# Redesigning a minibinder against ribonuclease VapC

The target, ribonuclease VapC from Acidobacteriota: MRAAARHAASTRRPRATLNPERRIMAIRVIDTDVWSYIYKSRDEGKLYQPHLFGNILVISFQTQAELIRWALSASWSPRRRQHLELRLGKYVVEYSSYALSLHWAEVMESARRNGRPIVAADAWIAATALYLGAPLITHNKTDFVGVDGLAVISEA

The starting binder: MSKEEIDFAKKKAIRKFLEFLSKQVTDEELLKMIAEIMDAIDNGDDLETIEDKLNKLLDKMDEN

Predicted structure:
């Protein structure tokens, strides 16, 4: 981790500033779409860098599976798959557990009751954010509007 | 979800991050600091204590 600039320049957003006296790394859960934009060096991905820099980045096991599937579907070479693995190494992967499954069930029920159903894959990602008490960073915030208690950061 | 549940999940995520970091670092002082934080997590120290130790580690890593 190269950290010298992490605490300073990336926090110049118009939103609420971090409390500089605490210097606490925050946890951020990254949706597959944002991860992909960053990996592909898309302009959309650049919008998210200030939310990621200096923080502990988490992805759901669901996102990990989607990215592995992507590499398989695109018939990536072993070298390109190794590159993906190195890039994924910058993220903590949250695997399933009874506690995460409980959050998943609560997410699915919350979205249903609110009339904004969520697909099961997205529910795992939302559950990861709720389990960690951390914001979800996504470019598709409307997919998550039915989820009670979910903090969402989106540049869409 | 209760504060204790969230704190447990955060400590677990921090521990996983430290496990990854320990594989990337060769500096013996940094490795000792990482191990001490992981031990504090395993010993049940509260989240505020863990976060303070983590910030000191990151400050040390920033001294180039």
């Amino acid at each position: 981790m190269r950290a010298a600039a992490r605490h300073a320049a990336s926090t110049r957003r118009p939103r609420a500033t971090l409390n500089p006296e605490r210097r606490i790394m925050a946890i951020r859960v990254i949706d597959t779409d944002v991860w992909s934009y960053i990996y592909k060096s898309r302009d959309e991905g650049k919008l998210y860098q200030p939310h990621l820099f200096g923080n502990i980045l988490v992805i759901s096991f669901q996102t990990q599976a989607e990215l592995i599937r992507w590499a398989l579907s695109a018939s990536w070479s072993p070298r390109r798959r190794q590159h993906l693995e190195l890039r994924l190494g910058k993220y903590v992967v949250e695997y399933s557990s009874y506690a995460l499954s409980l959050h998943w069930a609560e997410v699915m029920e919350s979205a249903r009751r609110n009339g904004r159903p969520i697909v099961a894959a997205d529910a795992w990602i939302a559950a990861t954010a709720l389990y960690l008490g951390a914001p979800l960073i996504t470019h598709n915030k409307t997919d998550f509007v039915g989820v009670d208690g979910l903090a969402v950061i989106s540049e869409a | 979800m209760s504060k204790e549940e969230i704190d447990f999940a955060k400590k677990k995520a921090i521990r996983k991050f430290l496990e990854f970091l320990s594989k990337q670092v060769t500096d013996e002082e940094l490795l000792k600091m990482i191990a001490e934080i992981m031990d504090a997590i395993d010993n049940g120290d509260d989240l505020e204590t863990i976060e303070d130790k983590l910030n000191k580690l990151l400050d040390k890593m920033d001294e180039n």

All structures and binding effects described here were predicted by computation, and none was measured.

## Candidate 1: D62E

Binder D62, in helix 3, had no stable contact with the target. Lengthening it to glutamate was strongly favored by the calculation, and the replacement was carried forward.

E62 found no lasting partner either, although binder I14 now rested against target I56. The charge was unchanged, and the contacts do not explain so large a gain.

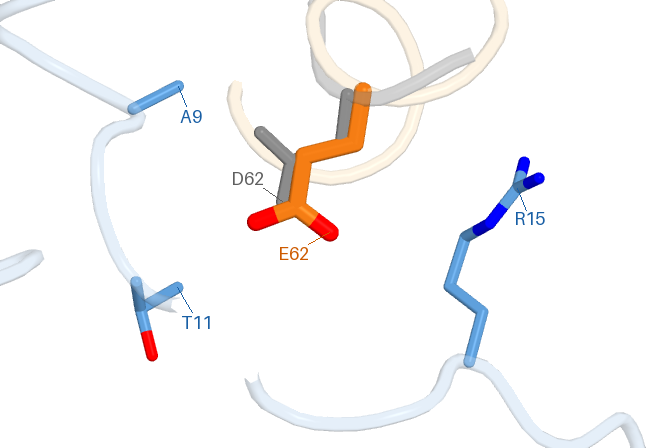
D62E near target A9, T11 and R15, with the old binder overlaid on the new pose, the old side chain gray, the new one orange and target residues blue. Each close-up shows one of several predicted models, with close polar atoms joined by dashes; the description keeps to bonds found in a majority of the models.

## Candidate 2: M1I + A9F + E62D

Binder M1, in the N-terminal loop, lay against target H103 and Y131, and A9 in helix 1 against target Y131 and L132; E62 had no regular partner. The combination was predicted to be very harmful relative to the best design so far and was discarded.

No reliable binding pose emerged. Phenylalanine may have been too bulky for alanine's place, but the candidate also undid the favorable D62E.

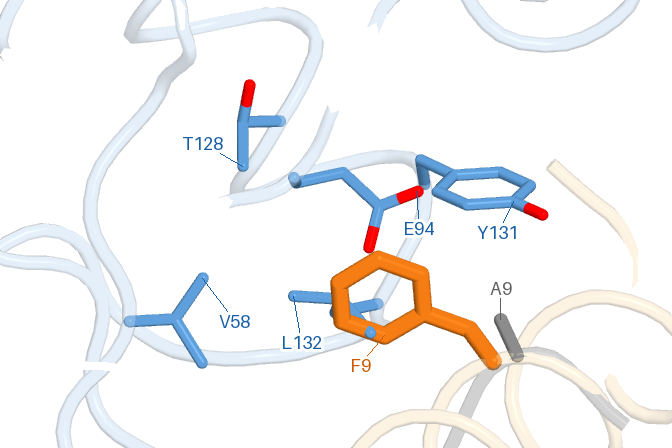
A9F overlaid on the earlier design's pose, with target V58, E94, T128, Y131 and L132.

## Candidate 3: F17L + D59F + M61K

Binder F17 in helix 1 contacted target M25 and I56. In helix 3, D59 formed a salt bridge with target R22, and M61 grazed target M1. These replacements were expected to reduce affinity sharply and were dropped.

The binder could no longer be placed with confidence. A smaller hydrophobic side chain at 17 and the missing charge at 59 are both plausible causes.

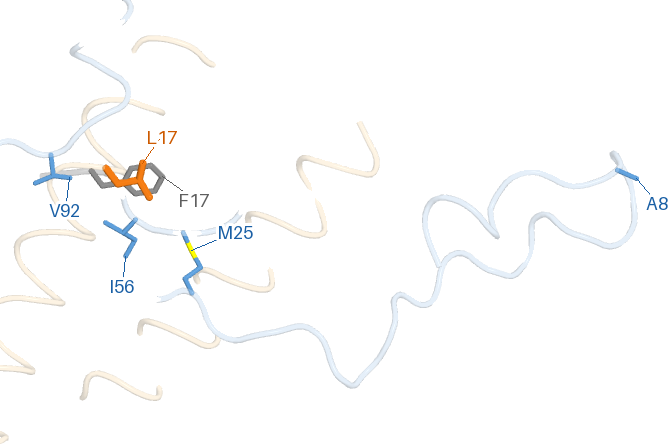
F17L with target A8, M25, I56 and V92.

## Candidate 4: M1N + F17L + F20W

Binder M1 touched target H103 and Y131, F17 covered target M25 and I56, and F20, farther along helix 1, brushed target G89. The calculation strongly disfavored this set, and it was not kept.

The pose was too uncertain to assign contacts. F17L had now appeared in two poor candidates, hinting that the ring mattered, but it was never tested alone.

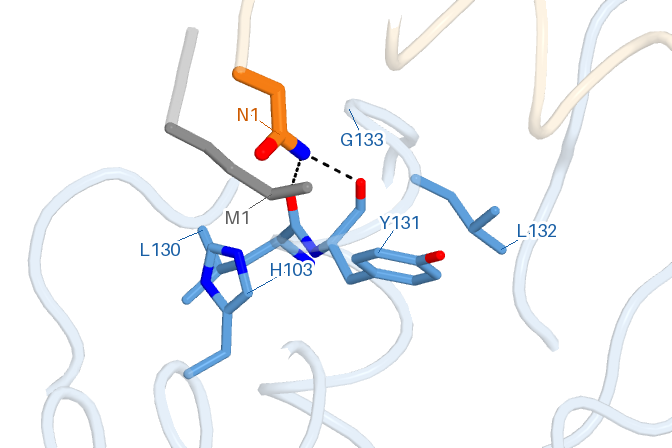
M1N with target H103, L130, Y131, L132 and G133.

## Candidate 5: T26S

Binder T26 sat in a loop without a consistent target contact. Removing its methyl group was predicted to be harmless but no improvement, so threonine stayed.

S26 was equally unengaged. The salt bridge from binder D59 to target R22 disappeared, suggesting that this pair contributed little.

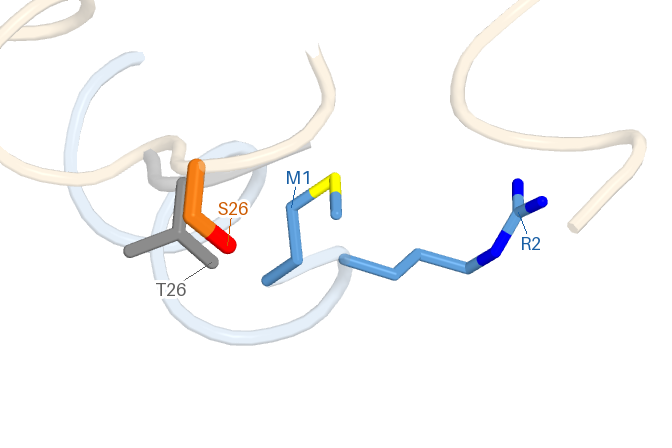
T26S with target M1 and R2.

## Candidate 6: L21Y + E62Y + E63D

Neither binder L21 in helix 1 nor E62 and E63 in helix 3 held a persistent target contact. Replacing them was computed to be unfavorable, and the best design so far stood.

Y62 lay against target F53 and binder N55 hydrogen-bonded to the backbone of target R23, while binder D59 lost its bridge to target R22. The added contacts apparently did not offset the costs, which cannot be traced to one replacement.

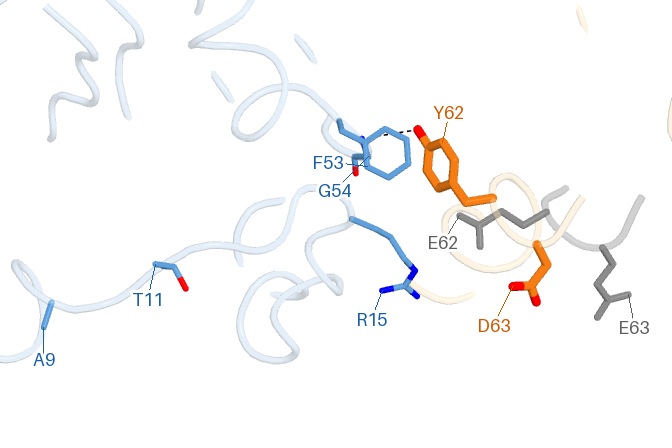
E62Y + E63D with target A9, T11, R15, F53 and G54.

## Candidate 7: F20Y

Binder F20 made only glancing contact with target G89. Adding a hydroxyl to its ring was expected to enhance affinity, and this became the best design so far.

Y20 settled against both G89 and K90 of a target helix. Glycine leaves backbone exposed and lysine combines a hydrocarbon stem with a charged tip, so a ring with a polar edge probably suited this surface.

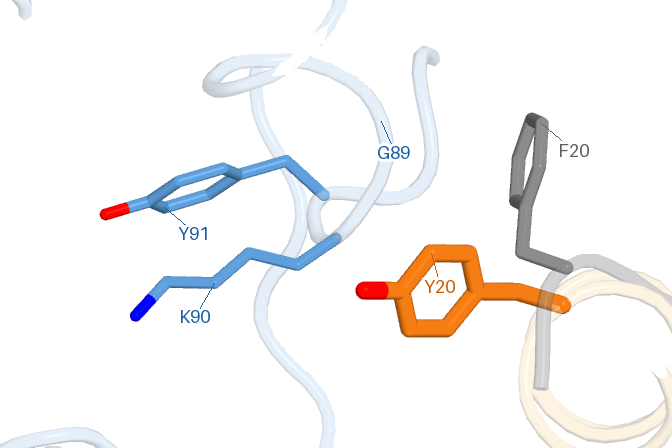
F20Y with target G89, K90 and Y91.

## Candidate 8: I14L + N55E + D59F

Binder I14 in helix 1 rested on target I56. In helix 3, N55 skimmed target R23, I24 and M25, while D59 now lacked a stable partner. The set was computed to be highly unfavorable and was rejected.

L14 still touched target I56, E55 formed a salt bridge with target R23, and binder E51 reached target I24. However, the binder shifted, and its K10 left target L132. Disturbed seating of helix 1 may have outweighed the gains.

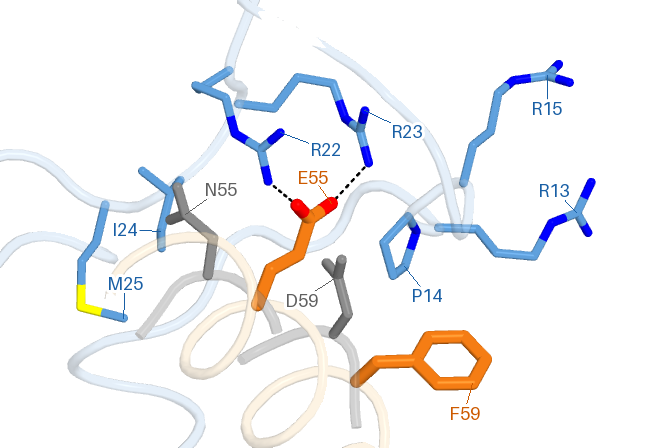
N55E + D59F with target R13, P14, R15, R22, R23, I24 and M25.

## Candidate 9: K10F + N55Q + L58P

Binder K10 in helix 1 lay across target I27 and L132. In helix 3, N55 lightly touched target R23, I24 and M25, and L58 leaned on target M25. A large reduction in affinity was expected, so none of the replacements was retained.

The calculation found no dependable pose. Proline lacks the backbone hydrogen that helical bonding needs and may have distorted helix 3, though F10 could also have crowded the interface.

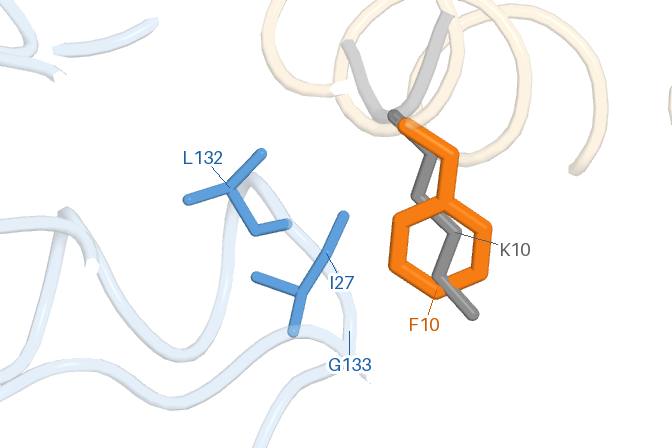
K10F overlaid on the earlier design's pose, with target I27, L132 and G133.

## Candidate 10: D45E

Binder D45 occupied a loop and made no lasting target contact. Glutamate was neither favored nor disfavored by the calculation and was not adopted.

E45 also had no partner, probably because an extra methylene changed little this far from the target.

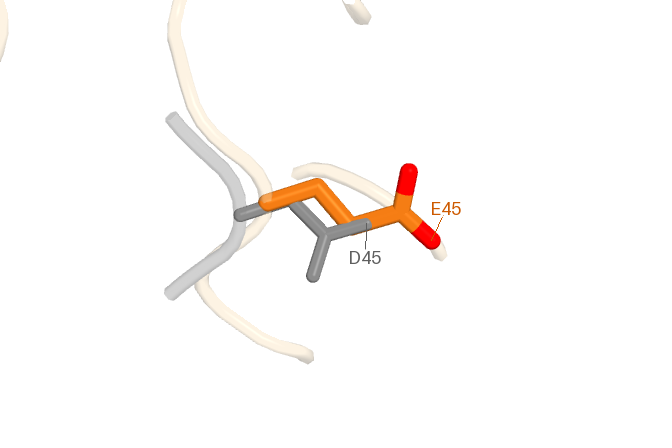
D45E, with no target residue close enough to draw.

## Candidate 11: L30I

Binder L30, in helix 2, lay away from the interface. Isoleucine was computed to be about neutral, leaving the best design so far unchanged.

I30 did not engage the target either, and the fold presumably tolerated both isomers.

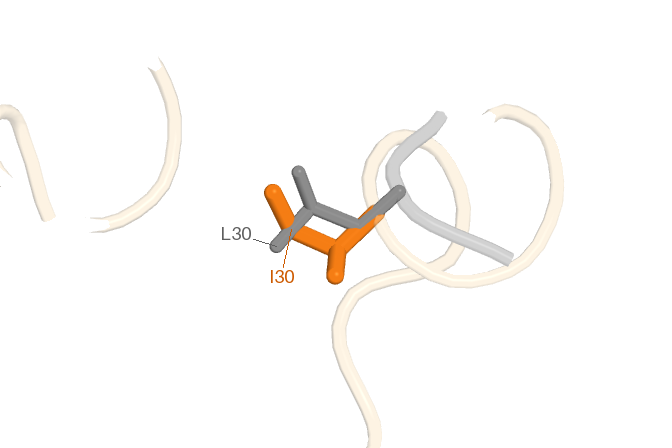
L30I, with no target residue within drawing range.

## Candidate 12: A9M + K16A + Y20T

Along binder helix 1, A9 met target Y131 and L132, K16 met target V92, and Y20 met target G89 and K90. Changing all three was predicted to be severely harmful, and the candidate was abandoned.

No trustworthy complex was obtained. Added bulk at 9 and lost surface at 16 and 20 could each have spoiled the helix's fit.

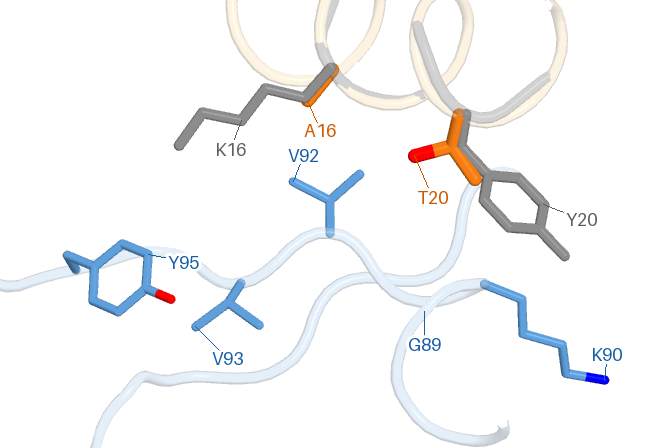
Y20T + K16A overlaid on the earlier design's pose, with target G89, K90, V92, V93 and Y95.

## Candidate 13: N55Q

Binder N55 had only fringe contact with target R23, I24 and M25. The longer amide was expected to leave affinity about the same and was not taken forward here.

Q55 just reached target R22 and I24, apparently exchanging one marginal arrangement for another.

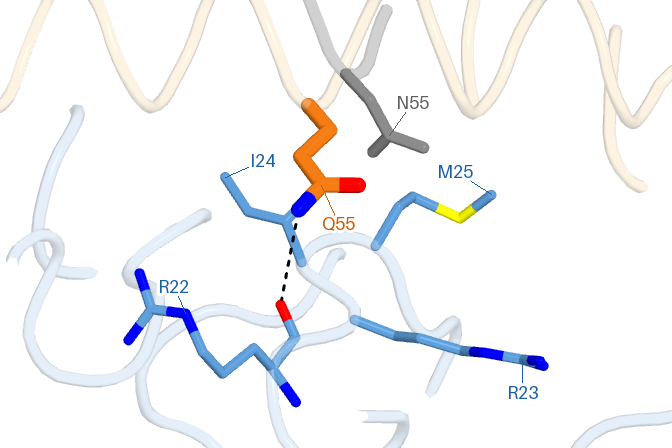
N55Q with target R22, R23, I24 and M25.

## Candidate 14: D46T

Binder loop residue D46 had no regular target partner. Threonine was predicted to be harmless without being helpful, so aspartate remained.

T46 likewise stayed clear of the target, suggesting that this remote charge mattered little.

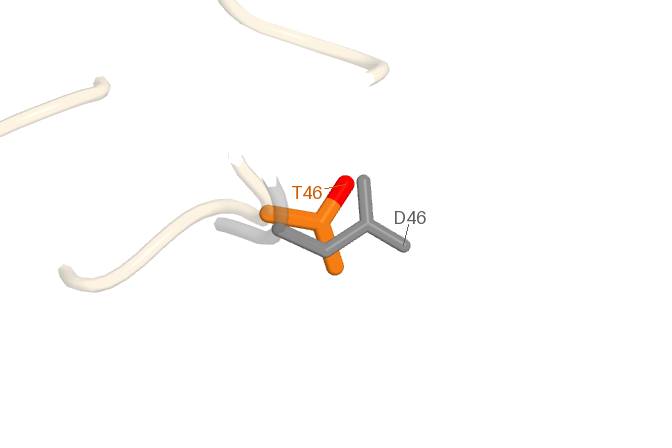
D46T, with no target residue near enough to show.

## Candidate 15: A13V + L58D

Binder A13 in helix 1 only just reached target I27, I56, V58, V92 and L132, while binder L58 rested on target M25. The calculation favored this pair, and both replacements were carried forward.

V13 nestled against target I27, V58, V92 and L132, plausibly filling hydrophobic space that alanine had left open. D58 kept the contact with target M25 and added salt bridges to target R2 and R23, while binder I14 left target I56. Better filling, charge pairing or both could explain the gain.

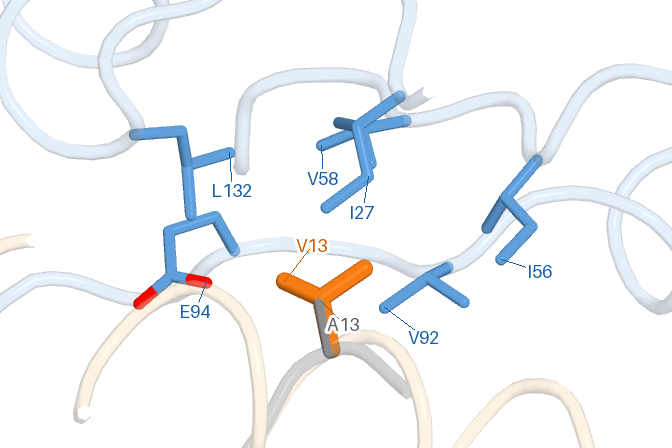
A13V with target I27, I56, V58, V92, E94 and L132.

## Candidate 16: N55L + E62K

By now, binder N55 touched target I24 and hydrogen-bonded to the backbone of target M25, while E62 lay against target R6 and paired with target R23. The replacements were computed to be roughly neutral and were not kept.

L55 only grazed target I24, K62 had no stable contact, and binder D58 lost its bridge to target R23. That even a charge reversal was tolerated suggests these loop interactions were dispensable, perhaps because they were exposed to water.

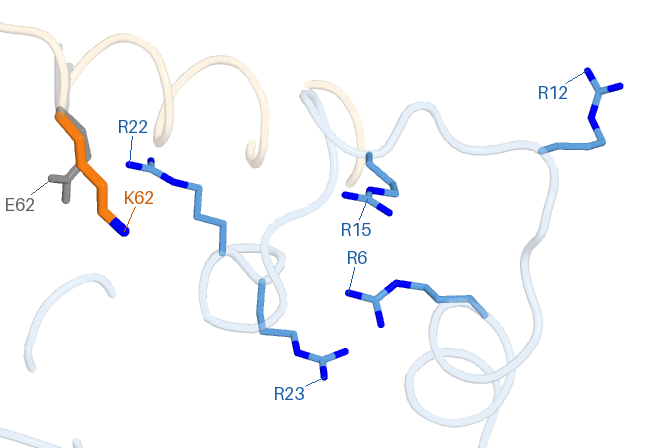
E62K with target R6, R12, R15, R22 and R23.

## Candidate 17: M1S + V25Y + N55Q

Binder M1 rested on target H103 and Y131, loop residue V25 had no consistent partner, and N55 contacted target I24 and the backbone of target M25. Together the replacements were predicted to be helpful, and all entered the best design so far.

S1 hydrogen-bonded to target H103, Y25 brushed target R6, and Q55 skimmed target R22 through M25. Binder D58 lost its bridge to target R23. Serine's hydroxyl may have suited the histidine, and N55Q alone had been neutral earlier, but the source of the gain was not isolated.

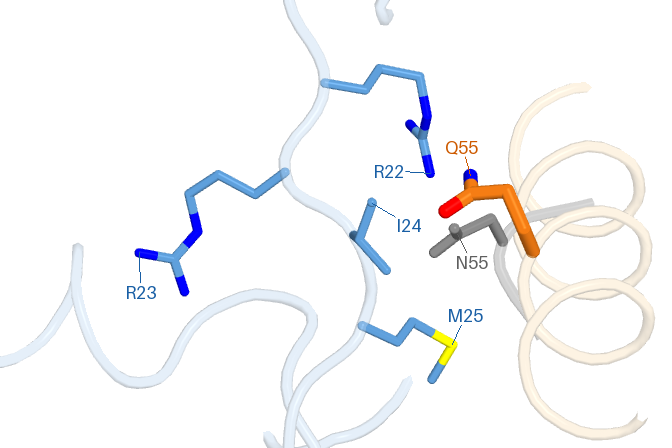
N55Q with target R22, R23, I24 and M25.

## Candidate 18: A9E + K16Y + Y20F

Binder A9 sat against target Y131, K16 against target V92, and Y20 against target G89 and K90. This combination was heavily disfavored by the calculation and was set aside.

E9 touched and hydrogen-bonded to target Y131 but came close to the negative charge of target E94. Y16 retained target V92, whereas F20 kept only target G89. The pose moved, and binder E5 lost its hydrogen bond to target H103. Charge repulsion and the reversal of F20Y are both likely contributors.

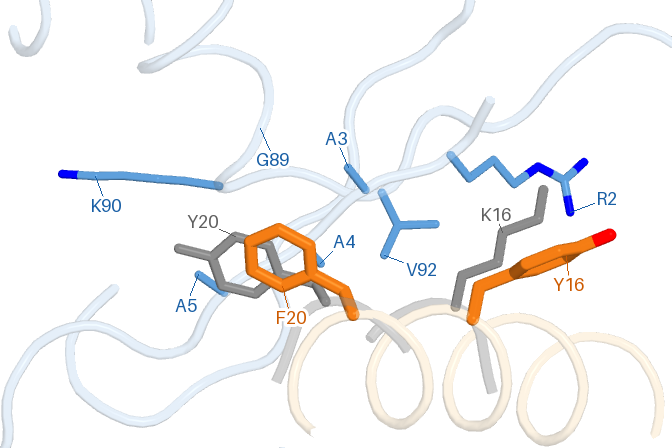
Y20F + K16Y with target R2, A3, A4, A5, G89, K90 and V92.

## The resulting design

Candidate 17 was the best overall and was strongly favored by the calculation over the starting binder. It carried M1S + A13V + F20Y + V25Y + N55Q + L58D + D62E, and its interface was predicted with confidence.

Its sequence: SSKEEIDFAKKKVIRKFLEYLSKQYTDEELLKMIAEIMDAIDNGDDLETIEDKLQKLDDKMEEN

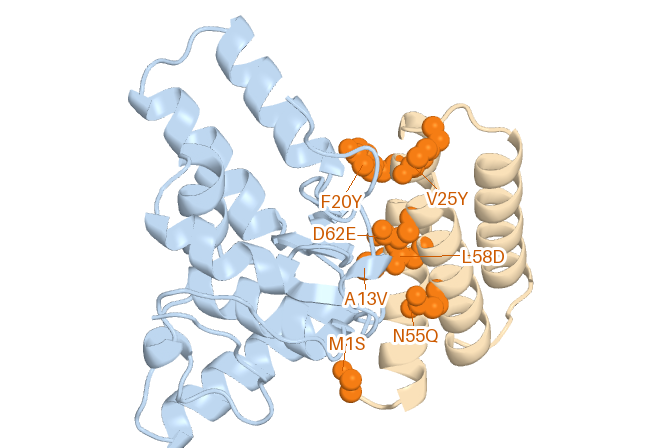
The whole final complex, with the target pale blue, the binder pale orange and side chains that differ from the start as orange spheres.

## What the predictions favor against this target

Binder helix 1 carried most of the modelled interface. The favored design placed a compact hydrophobic V13 among target I27, V58, V92 and L132, an aromatic F17 on target M25 and I56, and a small A9 against target Y131. Binder I6 met target G133, and the long side chains of K10 and K16 lay on target I27 and V92, respectively. Tyrosine at 20, against target G89 and K90, was the best-supported preference on this helix, because the other positions were changed only in combinations or not at all.

At the edges, the favored design offered target H103 polar partners in binder S1 and E5, and faced the target's arginine-rich N-terminal region with acidic D58, D59 and E62. The last two finally paired with target R22, but such bridges came and went at little predicted cost. Glutamate was much preferred to aspartate at 62, yet lysine was later tolerated, so charge alone does not account for that position.

The predictions argued against combinations that put bulky or acidic residues at binder position 9, shrank F17 or Y20, replaced K10 or K16, put phenylalanine at 59, or introduced proline into helix 3. Modest replacements at 26, 30, 45 and 46 offered nothing. Overall, the predictions favor preserving the close fit of helix 1 over collecting extra peripheral contacts.